Target, a helix-turn-helix transcriptional regulator from Terriglobia (possibly one domain of it): MTVPIQRDIYPNLKLRIYTSGLRQNRMAKMLGIDEAHLSKIINGFREPSEDLRARIAELLHCDSAWLFHKVFVTEESPVMDSELRPPSK

Starting binder, a nanobody numbered sequentially along its chain: QVQLVESGGGLVQPGGSLRLSCAASGFTISDGVMAWFRQAPGKEREGVSWLYAVLRLKTYVDSVKDRFTISRHNANNTVYLQMNMLKPEDTAIYYCAAGSLSDVPSFRSIKYYWGQGTQVTVSS

In silico complex, binder last:
Amino acid sequence: MTVPIQRDIYPNLKLRIYTSGLRQNRMAKMLGIDEAHLSKIINGFREPSEDLRARIAELLHCDSAWLFHKVFVTEESPVMDSELRPPSK
Amino acid sequence: QVQLVESGGGLVQPGGSLRLSCAASGFTISDGVMAWFRQAPGKEREGVSWLYAVLRLKTYVDSVKDRFTISRHNANNTVYLQMNMLKPEDTAIYYCAAGSLSDVPSFRSIKYYWGQGTQVTVSS
């Protein structure tokens, strides 16, 4: 049983990591931090230091302000989203 | 070639509702970021809502949170914006935007393909 995401996170960071193909364990090793620390940053449970933000941005070849734009997000729900189907006729 | 066609705009009284549609061709909506932007007269174009399809996440600018709902229907390659409790300040041209993940090499911003827009006017 999982609770839908409804919190402030960094969706651009998640998006860039998704498109990069980098595994989190490899990324954490390259940053010199443990995987749990990186996972908490990615999912919005821990704030990265300014130094760590810069190192993540350099690793991902991205603008730091774009990556760490914090936004309230919600999960897409199949039930809620299916109620907005196109008019059948 | 990417084409985005918005529909569903119109004139509505304050407190009313409208549903905008964005039919996409040449772009698969489940592979990217779909968004709604709006531009009011004399103002800069601003983001309204984003659907991060590959992440299954969505977000809204604070001014429309709890009133607007972004959604999609993958089989028809269409994105929707349900707009409830409309206010005069929501009056704008509404644009559908599509951001391809394969077209974002610089990662300073998502690069969007744009529709032509649909007018929404909220007036008594």
């Amino acid at each position: 049983m999982t609770v839908p995401i409804q919190r402030d996170i960094y969706p651009n960071l998640k998006l860039r990591i998704y498109t990069s193909g980098l595994r989190q364990n490899r990324m954490a090793k390259m940053l010199g931090i443990d995987e749990a620390h990186l996972s908490k940053i990615i999912n919005g449970f821990r704030e990265p230091s300014e130094d760590l933000r810069a190192r993540i941005a350099e690793l991902l070849h991205c603008d730091s302000a774009w990556l760490f734009h914090k936004v309230f997000v919600t999960e897409e729900s199949p039930v809620m989203d299916s109620e907005l189907r196109p008019p059948s006729k | 070639q990417v084409q985005l066609v918005e529909s569903g705009g119109g004139l509505v009284q304050p407190g009313g509702s409208l549903r905008l549609s964005c039919a996409a061709s040449g772009f698969t909506i489940s592979d990217g970021v779909m968004a709604w932007f709006r531009q009011a007269p004399g103002k800069e174009r601003e983001g309204v809502s984003w659907l991060y399809a590959v992440l299954r996440l969505k977000t809204y600018v604070d001014s429309v949170k709890d009133r607007f709902t972004i959604s999609r229907h993958n089989a028809n390659n269409t994105v929707y914006l349900q707009m409830n409790m409309l206010k005069p300040e929501d009056t704008a041209i509404y644009y559908c935007a599509a951001g391809s993940l394969s077209d974002v090499p610089s990662f300073r911003s998502i690069k969007y393909y744009w529709g032509q827009g649909t007018q929404v006017t909220v007036s008594s």

All structures and effects on binding are estimates from computational modelling, and none has been measured.

## Variant 1

The changes are p.Ser106Arg/p.Arg108Ile, in the binder's CDR3. Ser106 grazes target His61, and Arg108 grazes target Asp63 and Trp66. The variant's predicted binding outperforms that of the starting design, and it becomes the template for further changes.

Arg106 stays peripheral, while Ile108 rests against target Arg16, His61 and Cys62 and forms a backbone hydrogen bond with His61. Closer seating of the loop may explain the gain, although neither change is tested alone.

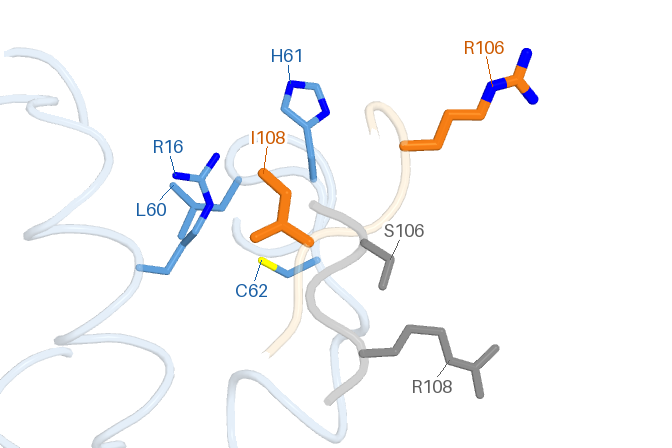
p.Ser106Arg/p.Arg108Ile near target Arg16, Leu60, His61 and Cys62, with the old binder laid onto the new pose, old side chains gray, new ones orange and target residues blue. These views use one predicted model apiece and draw its polar contacts as dashes; the text counts only contacts that most of the models share.

## Variant 2

In p.Leu101Asn/p.Ser109Gln, also in CDR3, the original Leu101 lies against target Leu15, Arg16, Thr19 and Trp66, and Ser109 against Trp66. Modelled binding trails that of the template, which is retained.

Asn101 keeps only Leu15 and Thr19, Gln109 skims Trp66, and binder Ile108 loses its backbone bond. Looser packing across CDR3 is a possible cause, but the two changes cannot be separated.

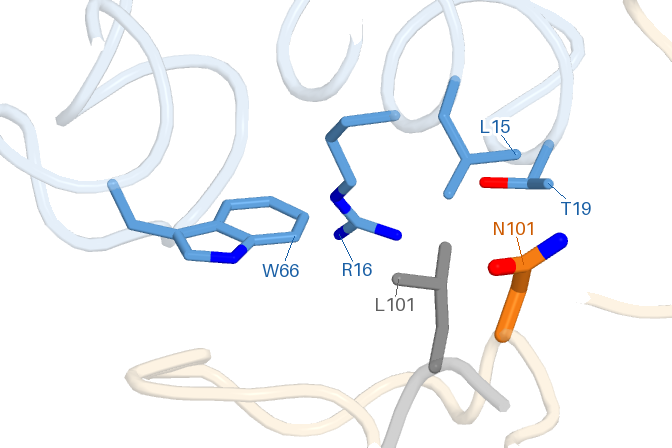
p.Leu101Asn with target Leu15, Arg16, Thr19 and Trp66.

## Variant 3

The change p.Arg106Tyr replaces a CDR3 residue that only brushes target His61. Predicted binding goes down, so Arg106 stays.

Tyr106 is just as marginal, while binder Phe107 loses target Cys62 and binder Ser109 loses target Trp66. The effect may be indirect, through a shift in the loop.

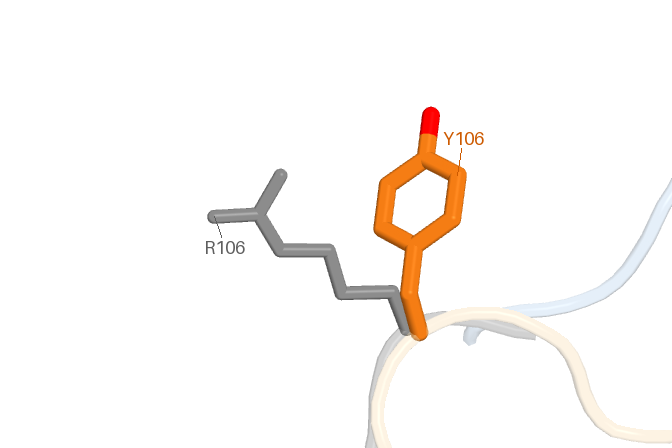
p.Arg106Tyr, with no target residue close enough to be drawn.

## Variant 4

The pair p.Val33Thr/p.Leu57Ser alters Val33 in CDR1, which grazes target Leu15, and Leu57 in CDR2, which contacts target Lys14, Val73 and Glu75. The predicted annotation is strongly affinity-reducing, and neither change is kept.

The variant cannot be placed reliably on the target. Serine would remove much of the nonpolar surface bridging a target helix and strand, though a contribution from Thr33 is also possible.

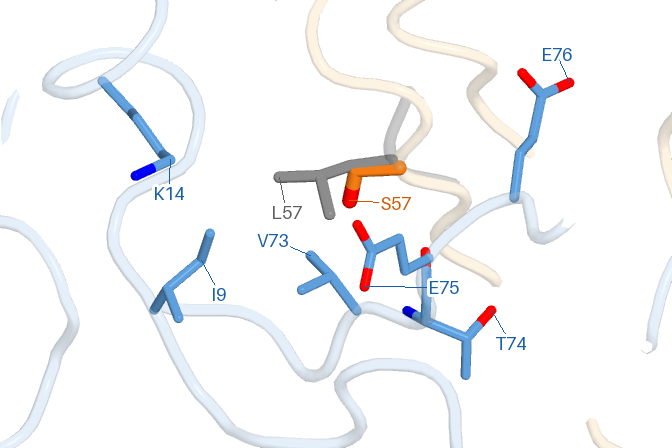
p.Leu57Ser laid onto the earlier design's pose, with target Ile9, Lys14 and Val73 to Glu76.

## Variant 5

The change p.Leu51Val shortens a CDR2 side chain that touches target Glu76. The variant's computed binding underperforms the template's by a wide margin, and Leu51 stays.

Val51 still reaches Glu76, but binder Thr59 loses its hydrogen bond to the backbone of target Phe72. These differences hardly explain so large a drop; leucine may support the shape of CDR2.

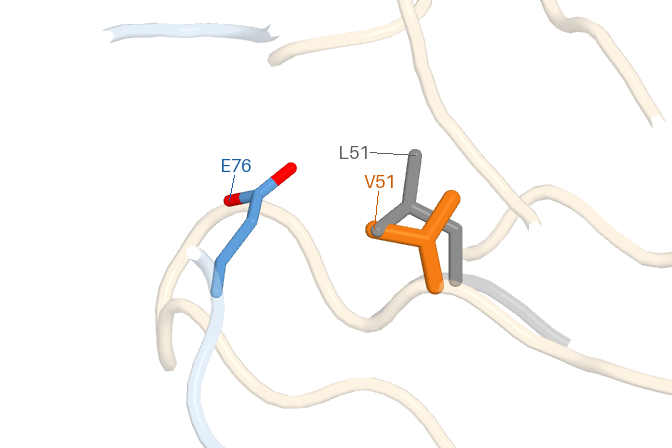
p.Leu51Val beside target Glu76.

## Variant 6

With p.Leu51Gly, the same side chain next to target Glu76 is removed entirely. Predicted binding falls far behind that of the template, which stands.

Gly51 has no stable contact, and in CDR3 binder Phe107 and Ile108 lose part of their hold on the target. Together with the valine result, this suggests that leucine's bulk helps to position the binding loops.

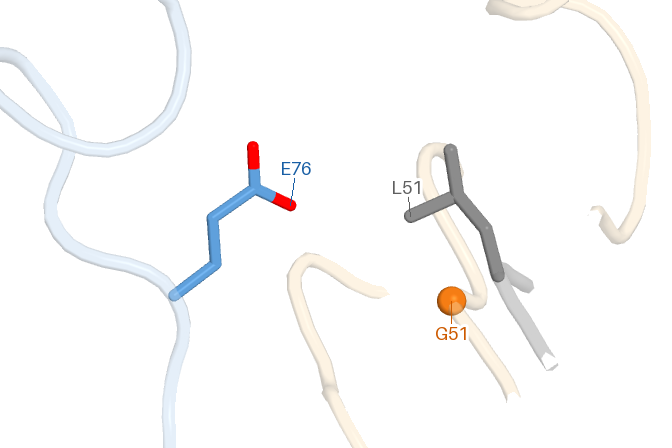
p.Leu51Gly beside target Glu76.

## Variant 7

In p.Lys58Leu/p.Phe107Pro, the original Lys58 of CDR2 forms a backbone hydrogen bond with target Thr74, and Phe107 of CDR3 lies against target Cys62 and Asp63. Modelled binding goes up, and this variant becomes the template.

Leu58 keeps the backbone bond and adds contact with target Glu76, which binder Leu51 no longer touches. Pro107 preserves its predecessor's contacts, and binder Arg106 now hydrogen-bonds to target His61. Added packing and a stiffer CDR3 are both plausible contributors.

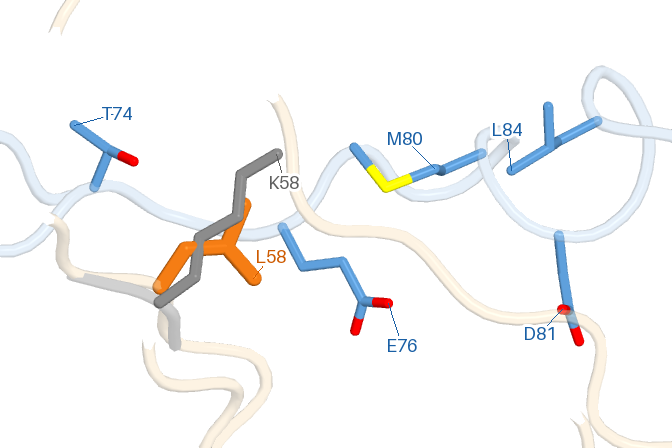
p.Lys58Leu with target Thr74, Glu76, Met80, Asp81 and Leu84.

## Variant 8

The changes p.Leu58Arg/p.Ile108Lys put a positive charge in each of CDR2 and CDR3. Leu58 contacts target Thr74 and Glu76, while Ile108 contacts target Arg16, His61 and Cys62. The computed effect is strongly affinity-reducing, and the template is unchanged.

Arg58 retains leucine's contacts. Lys108 trades isoleucine's partners for target Asp63, and binder Arg106 loses its hydrogen bond to His61. This suggests that CDR3 is displaced, though the pair alone cannot establish the cause.

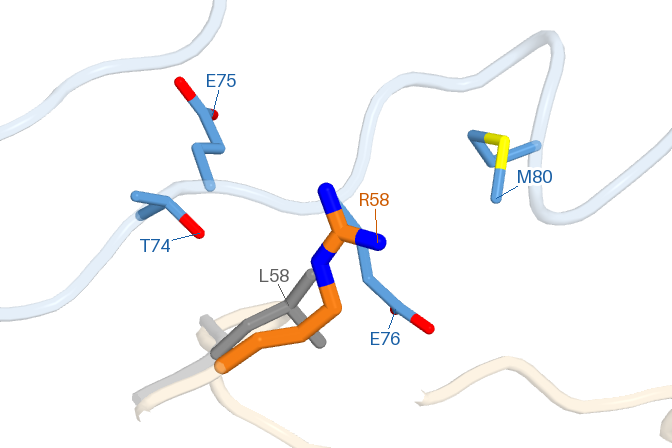
p.Leu58Arg with target Thr74, Glu75, Glu76 and Met80.

## Variant 9

Here p.Leu58Arg is made alone, at the residue that bonds to the backbone of target Thr74 and leans on Glu76. The variant's predicted binding underperforms the template's, so Leu58 stays.

Arg58 keeps both interactions, but binder Leu57 loses target Ile5 and binder Thr59 loses its bond to target Phe72, hinting at a slight shift in CDR2. The drop is smaller than in variant 8, implying that Lys108 adds to the loss there.

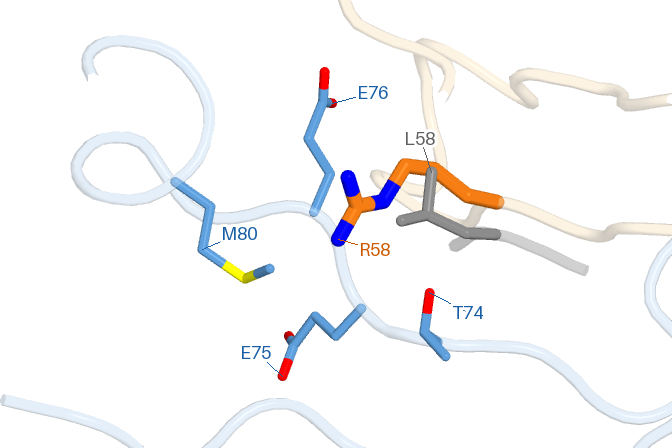
p.Leu58Arg as a single change, with target Thr74, Glu75, Glu76 and Met80.

## Variant 10

The pair p.Val54Phe/p.Arg106Ser enlarges Val54 of CDR2, which touches target Tyr18, and shortens Arg106, which hydrogen-bonds to target His61. Modelled binding trails far behind that of the template, and both changes are dropped.

Phe54 spreads over target Lys14, Leu15 and Tyr18, while binder Leu55 loses Leu15 and Tyr18 and binder Leu57 loses Lys14. Ser106 makes no lasting contact. The ring may crowd its neighbours off the helix, but the serine could also contribute.

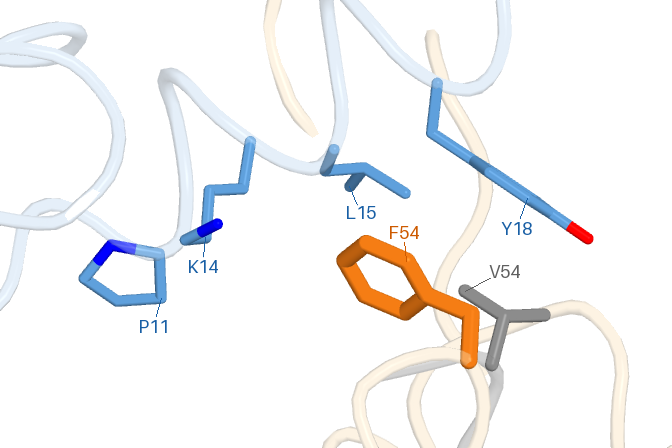
p.Val54Phe with target Pro11, Lys14, Leu15 and Tyr18.

## Variant 11

In p.Arg106Ser/p.Ile108Lys, both original CDR3 residues hydrogen-bond to target His61, and Ile108 also lies against target Arg16 and Cys62. Predicted binding goes down sharply, and the template is retained.

Ser106 only skims target His61 to Asp63, and Lys108 only skims target Trp66. Both hydrogen bonds are gone, and binder Leu101 loses Arg16 and Trp66, so the loop probably sits less securely.

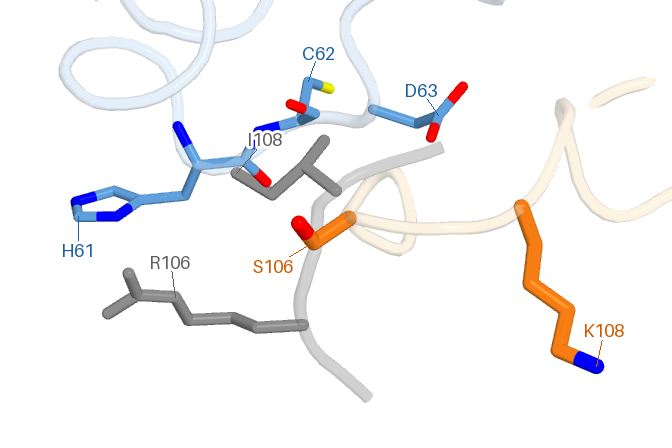
p.Arg106Ser/p.Ile108Lys near target His61, Cys62 and Asp63, with the old binder laid onto the new pose.

## Variant 12

The change p.Tyr52Ile replaces a CDR2 aromatic that rests on target Pro11 and Leu15 and hydrogen-bonds to Asn12. The predicted annotation is strongly affinity-reducing, so Tyr52 stays.

Ile52 scarcely reaches Pro11 and Leu15, and its side chain cannot hydrogen-bond. Binder Leu57 and Ile110 also lose contacts. Hydrophobicity alone seems insufficient here, where tyrosine offers both a broad ring and a polar tip.

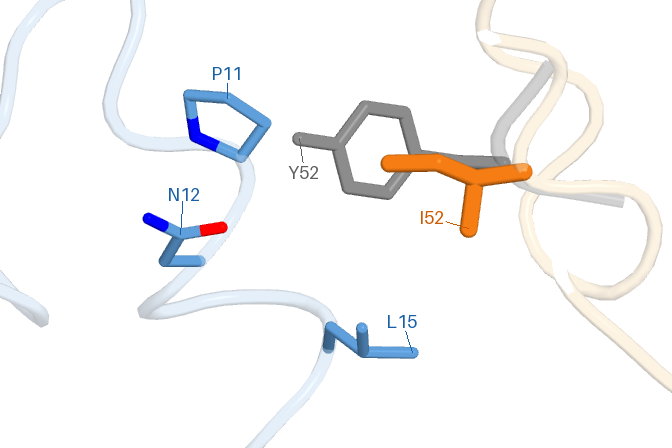
p.Tyr52Ile with target Pro11, Asn12 and Leu15.

## Variant 13

The change p.Thr59Ala trims a CDR2 residue that touches target Val73 and hydrogen-bonds to the backbone of Phe72. The variant's computed binding outperforms the template's, and it becomes the new template.

Ala59 rests against target Val71, binder Tyr60 gains a backbone hydrogen bond with Phe72, and binder Trp50 reaches target His69. The smaller side chain probably lets the two backbones pair more closely, more than repaying the lost threonine bond.

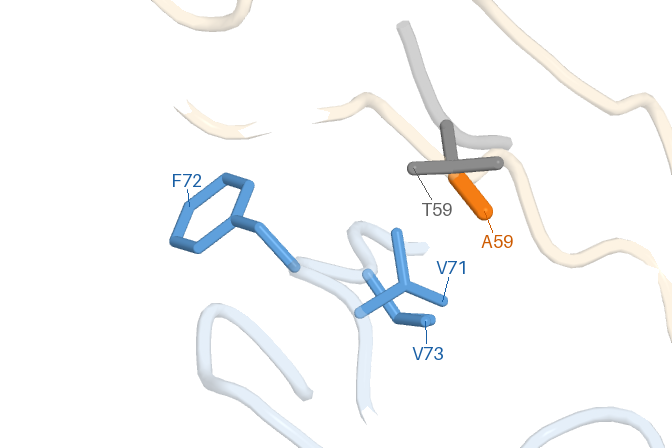
p.Thr59Ala with target Val71, Phe72 and Val73.

## Variant 14

With p.Leu58Tyr, an aromatic replaces the leucine that contacts target Thr74 and Glu76. Predicted binding resembles that of the template, and Leu58 is retained.

Tyr58 preserves both interactions and adds a hydrogen bond to Glu76. That bond may bring little because it replaces bonds that both groups could make with water.

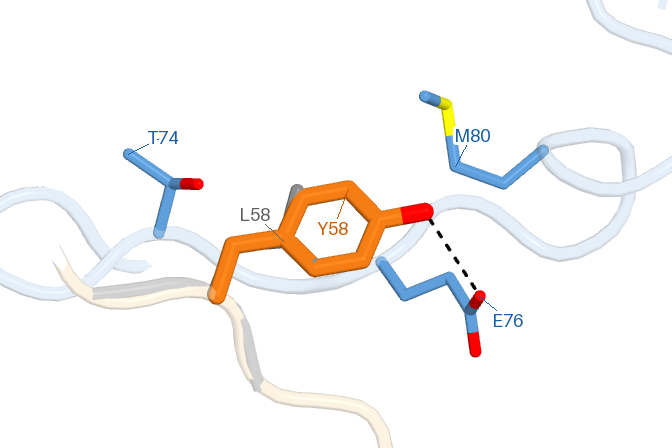
p.Leu58Tyr with target Thr74, Glu76 and Met80.

## Variant 15

The change p.Ile108Arg restores the starting residue in place of the isoleucine lying against target Arg16, His61 and Cys62. Modelled binding stays about level, and Ile108 is kept.

Arg108 instead forms a backbone hydrogen bond with target Asp63, while binder Pro107 loses its contacts and binder Ser109 gains target Trp66. CDR3 appears to have an alternative seating, so the results with lysine do not reflect a general intolerance of positive charge.

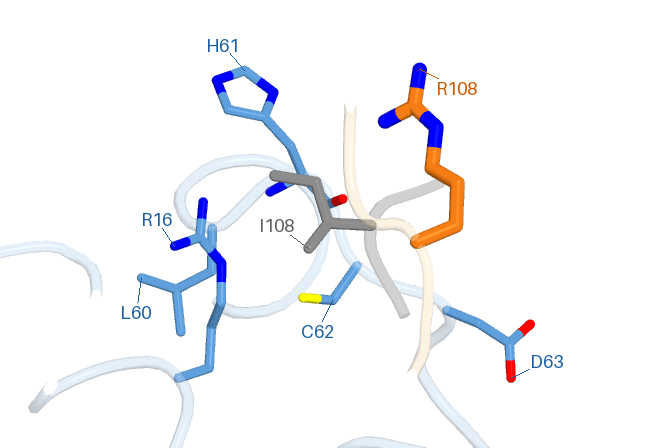
p.Ile108Arg with target Arg16 and Leu60 to Asp63.

## Variant 16

In p.Leu58Arg/p.Arg106Phe, the original Leu58 contacts target Thr74 and Glu76, and Arg106 hydrogen-bonds to target His61. The predicted annotation is affinity-neutral, and the template stands.

Arg58 adds hydrogen bonds to Thr74 and the backbone of target Glu75, while Phe106 touches His61 without a hydrogen bond. The changes may offset each other, or Ala59 may accommodate Arg58 better than Thr59 does in variant 9.

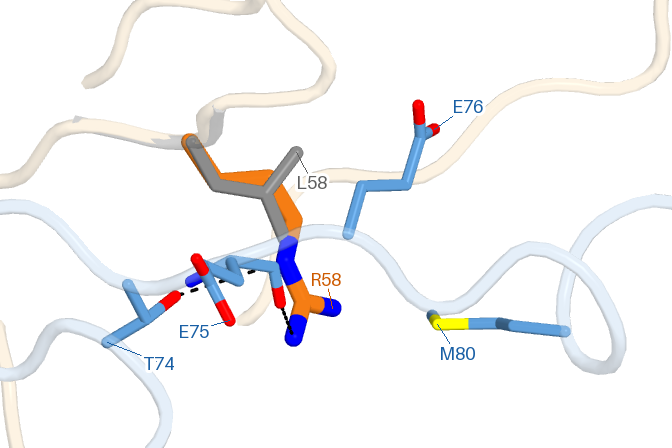
p.Leu58Arg with target Thr74, Glu75, Glu76 and Met80.

## Variant 17

The pair p.Leu101Thr/p.Arg106His alters Leu101, which contacts target Leu15, Arg16, Thr19 and Trp66, and Arg106, which bonds to target His61. The variant's expected binding parallels the template's, and neither change is adopted.

Thr101 keeps only Leu15 and Thr19, and His106 brushes target His61 and Cys62. New contacts from binder Tyr52 to target Asn12 and binder Ser109 to Trp66 may compensate. Leucine's full reach is apparently dispensable in this setting.

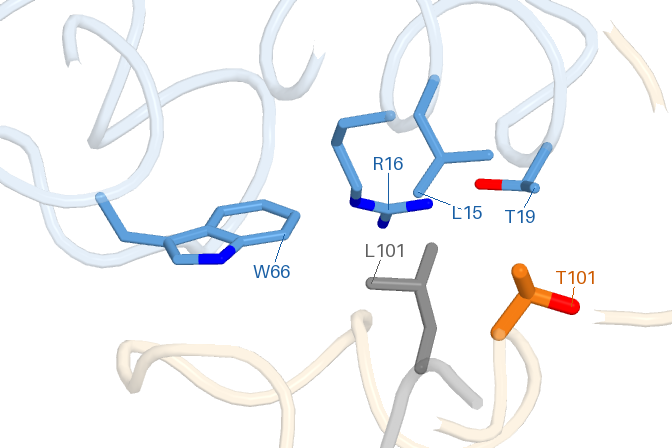
p.Leu101Thr with target Leu15, Arg16, Thr19 and Trp66.

## Variant 18

The changes p.Leu55Pro/p.Leu101Val affect two leucines on the same target helix. Leu55 of CDR2 covers target Lys14, Leu15 and Tyr18, and Leu101 contacts target Leu15, Arg16, Thr19 and, beyond the helix, Trp66. Predicted binding trails that of the template, which is retained.

Pro55 has no stable contact, and Val101 keeps only Leu15 and Thr19. Because similarly sized Thr101 is tolerated in variant 17, proline is the likelier cause, though it is not tested alone.

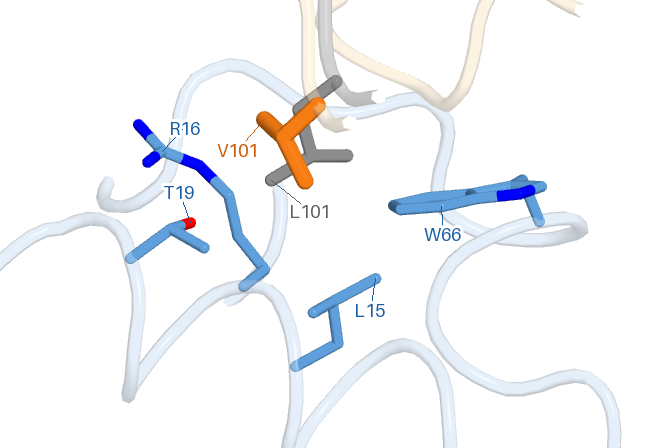
p.Leu101Val with target Leu15, Arg16, Thr19 and Trp66.

## Variant 19

In p.Leu55Arg/p.Ser109Asp, charges replace Leu55, which covers target Lys14, Leu15 and Tyr18, and Ser109, which grazes target Trp66. Computed binding goes down steeply, and both changes are discarded.

No reliable binding position emerges. Arg55 would bring positive charge to a largely nonpolar patch beside Lys14, and Asp109 might be repelled by target Asp63. Either could be responsible.

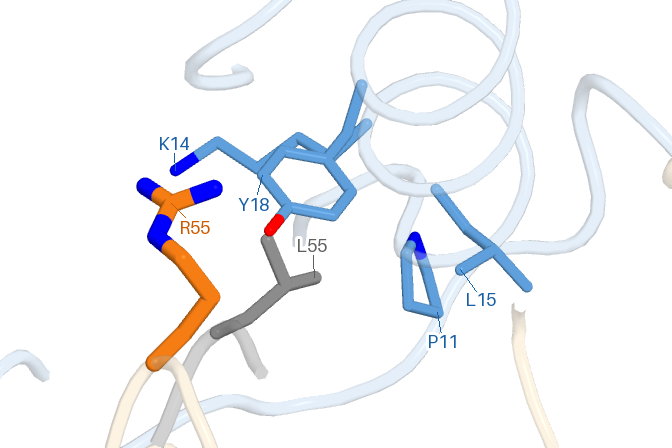
p.Leu55Arg with target Pro11, Lys14, Leu15 and Tyr18.

## Final design

The best design is variant 13, carrying p.Lys58Leu/p.Thr59Ala/p.Ser106Arg/p.Phe107Pro/p.Arg108Ile. Its predicted binding is far better than that of the starting nanobody, and its interface is modelled with confidence.

Final sequence: QVQLVESGGGLVQPGGSLRLSCAASGFTISDGVMAWFRQAPGKEREGVSWLYAVLRLLAYVDSVKDRFTISRHNANNTVYLQMNMLKPEDTAIYYCAAGSLSDVPRPISIKYYWGQGTQVTVSS

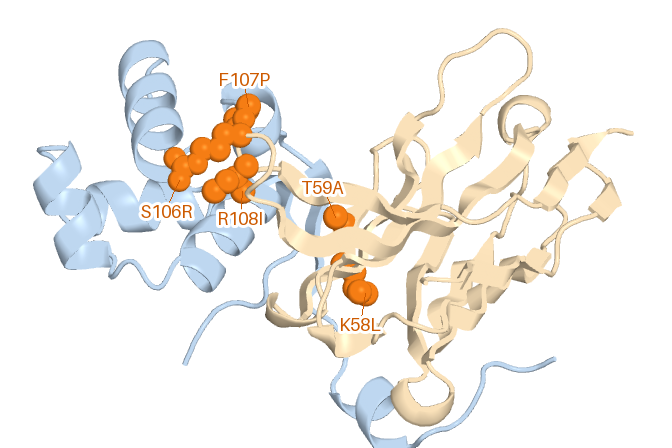
The whole final complex, with the target pale blue, the binder pale orange and side chains that differ from the start as orange spheres.

## What the predictions favor

On the target helix from Pro11 to Thr19, the predictions favor mostly nonpolar cover from binder Tyr52, Val54, Leu55, Leu101 and Ile110. Tyr52, which also bonds to target Asn12, has the clearest individual support, whereas position 101 can accept threonine in at least one combination.

Along target Phe72 to Glu76, they favor backbone pairing by binder residues 56, 58 and 60, helped by a small side chain at 59. Binder Leu57 bridges to the helix, position 58 accepts leucine or tyrosine, and binder Arg56 and Arg72 form salt bridges with target Glu76. Binder Leu51 seems to need its bulk, even without touching the target.

At target His61 to Asp63, they favor a CDR3 held by a backbone hydrogen bond, with Pro107 and either isoleucine or arginine at 108. Arginine suits position 106, although phenylalanine and histidine are tolerated alongside other changes.

The changes to avoid are shrinking binder Leu51, replacing Tyr52 with isoleucine and, probably, placing lysine at 108. Phenylalanine at 54, proline or arginine at 55, serine at 57 and aspartate at 109 are also suspect, although each is seen only in a pair.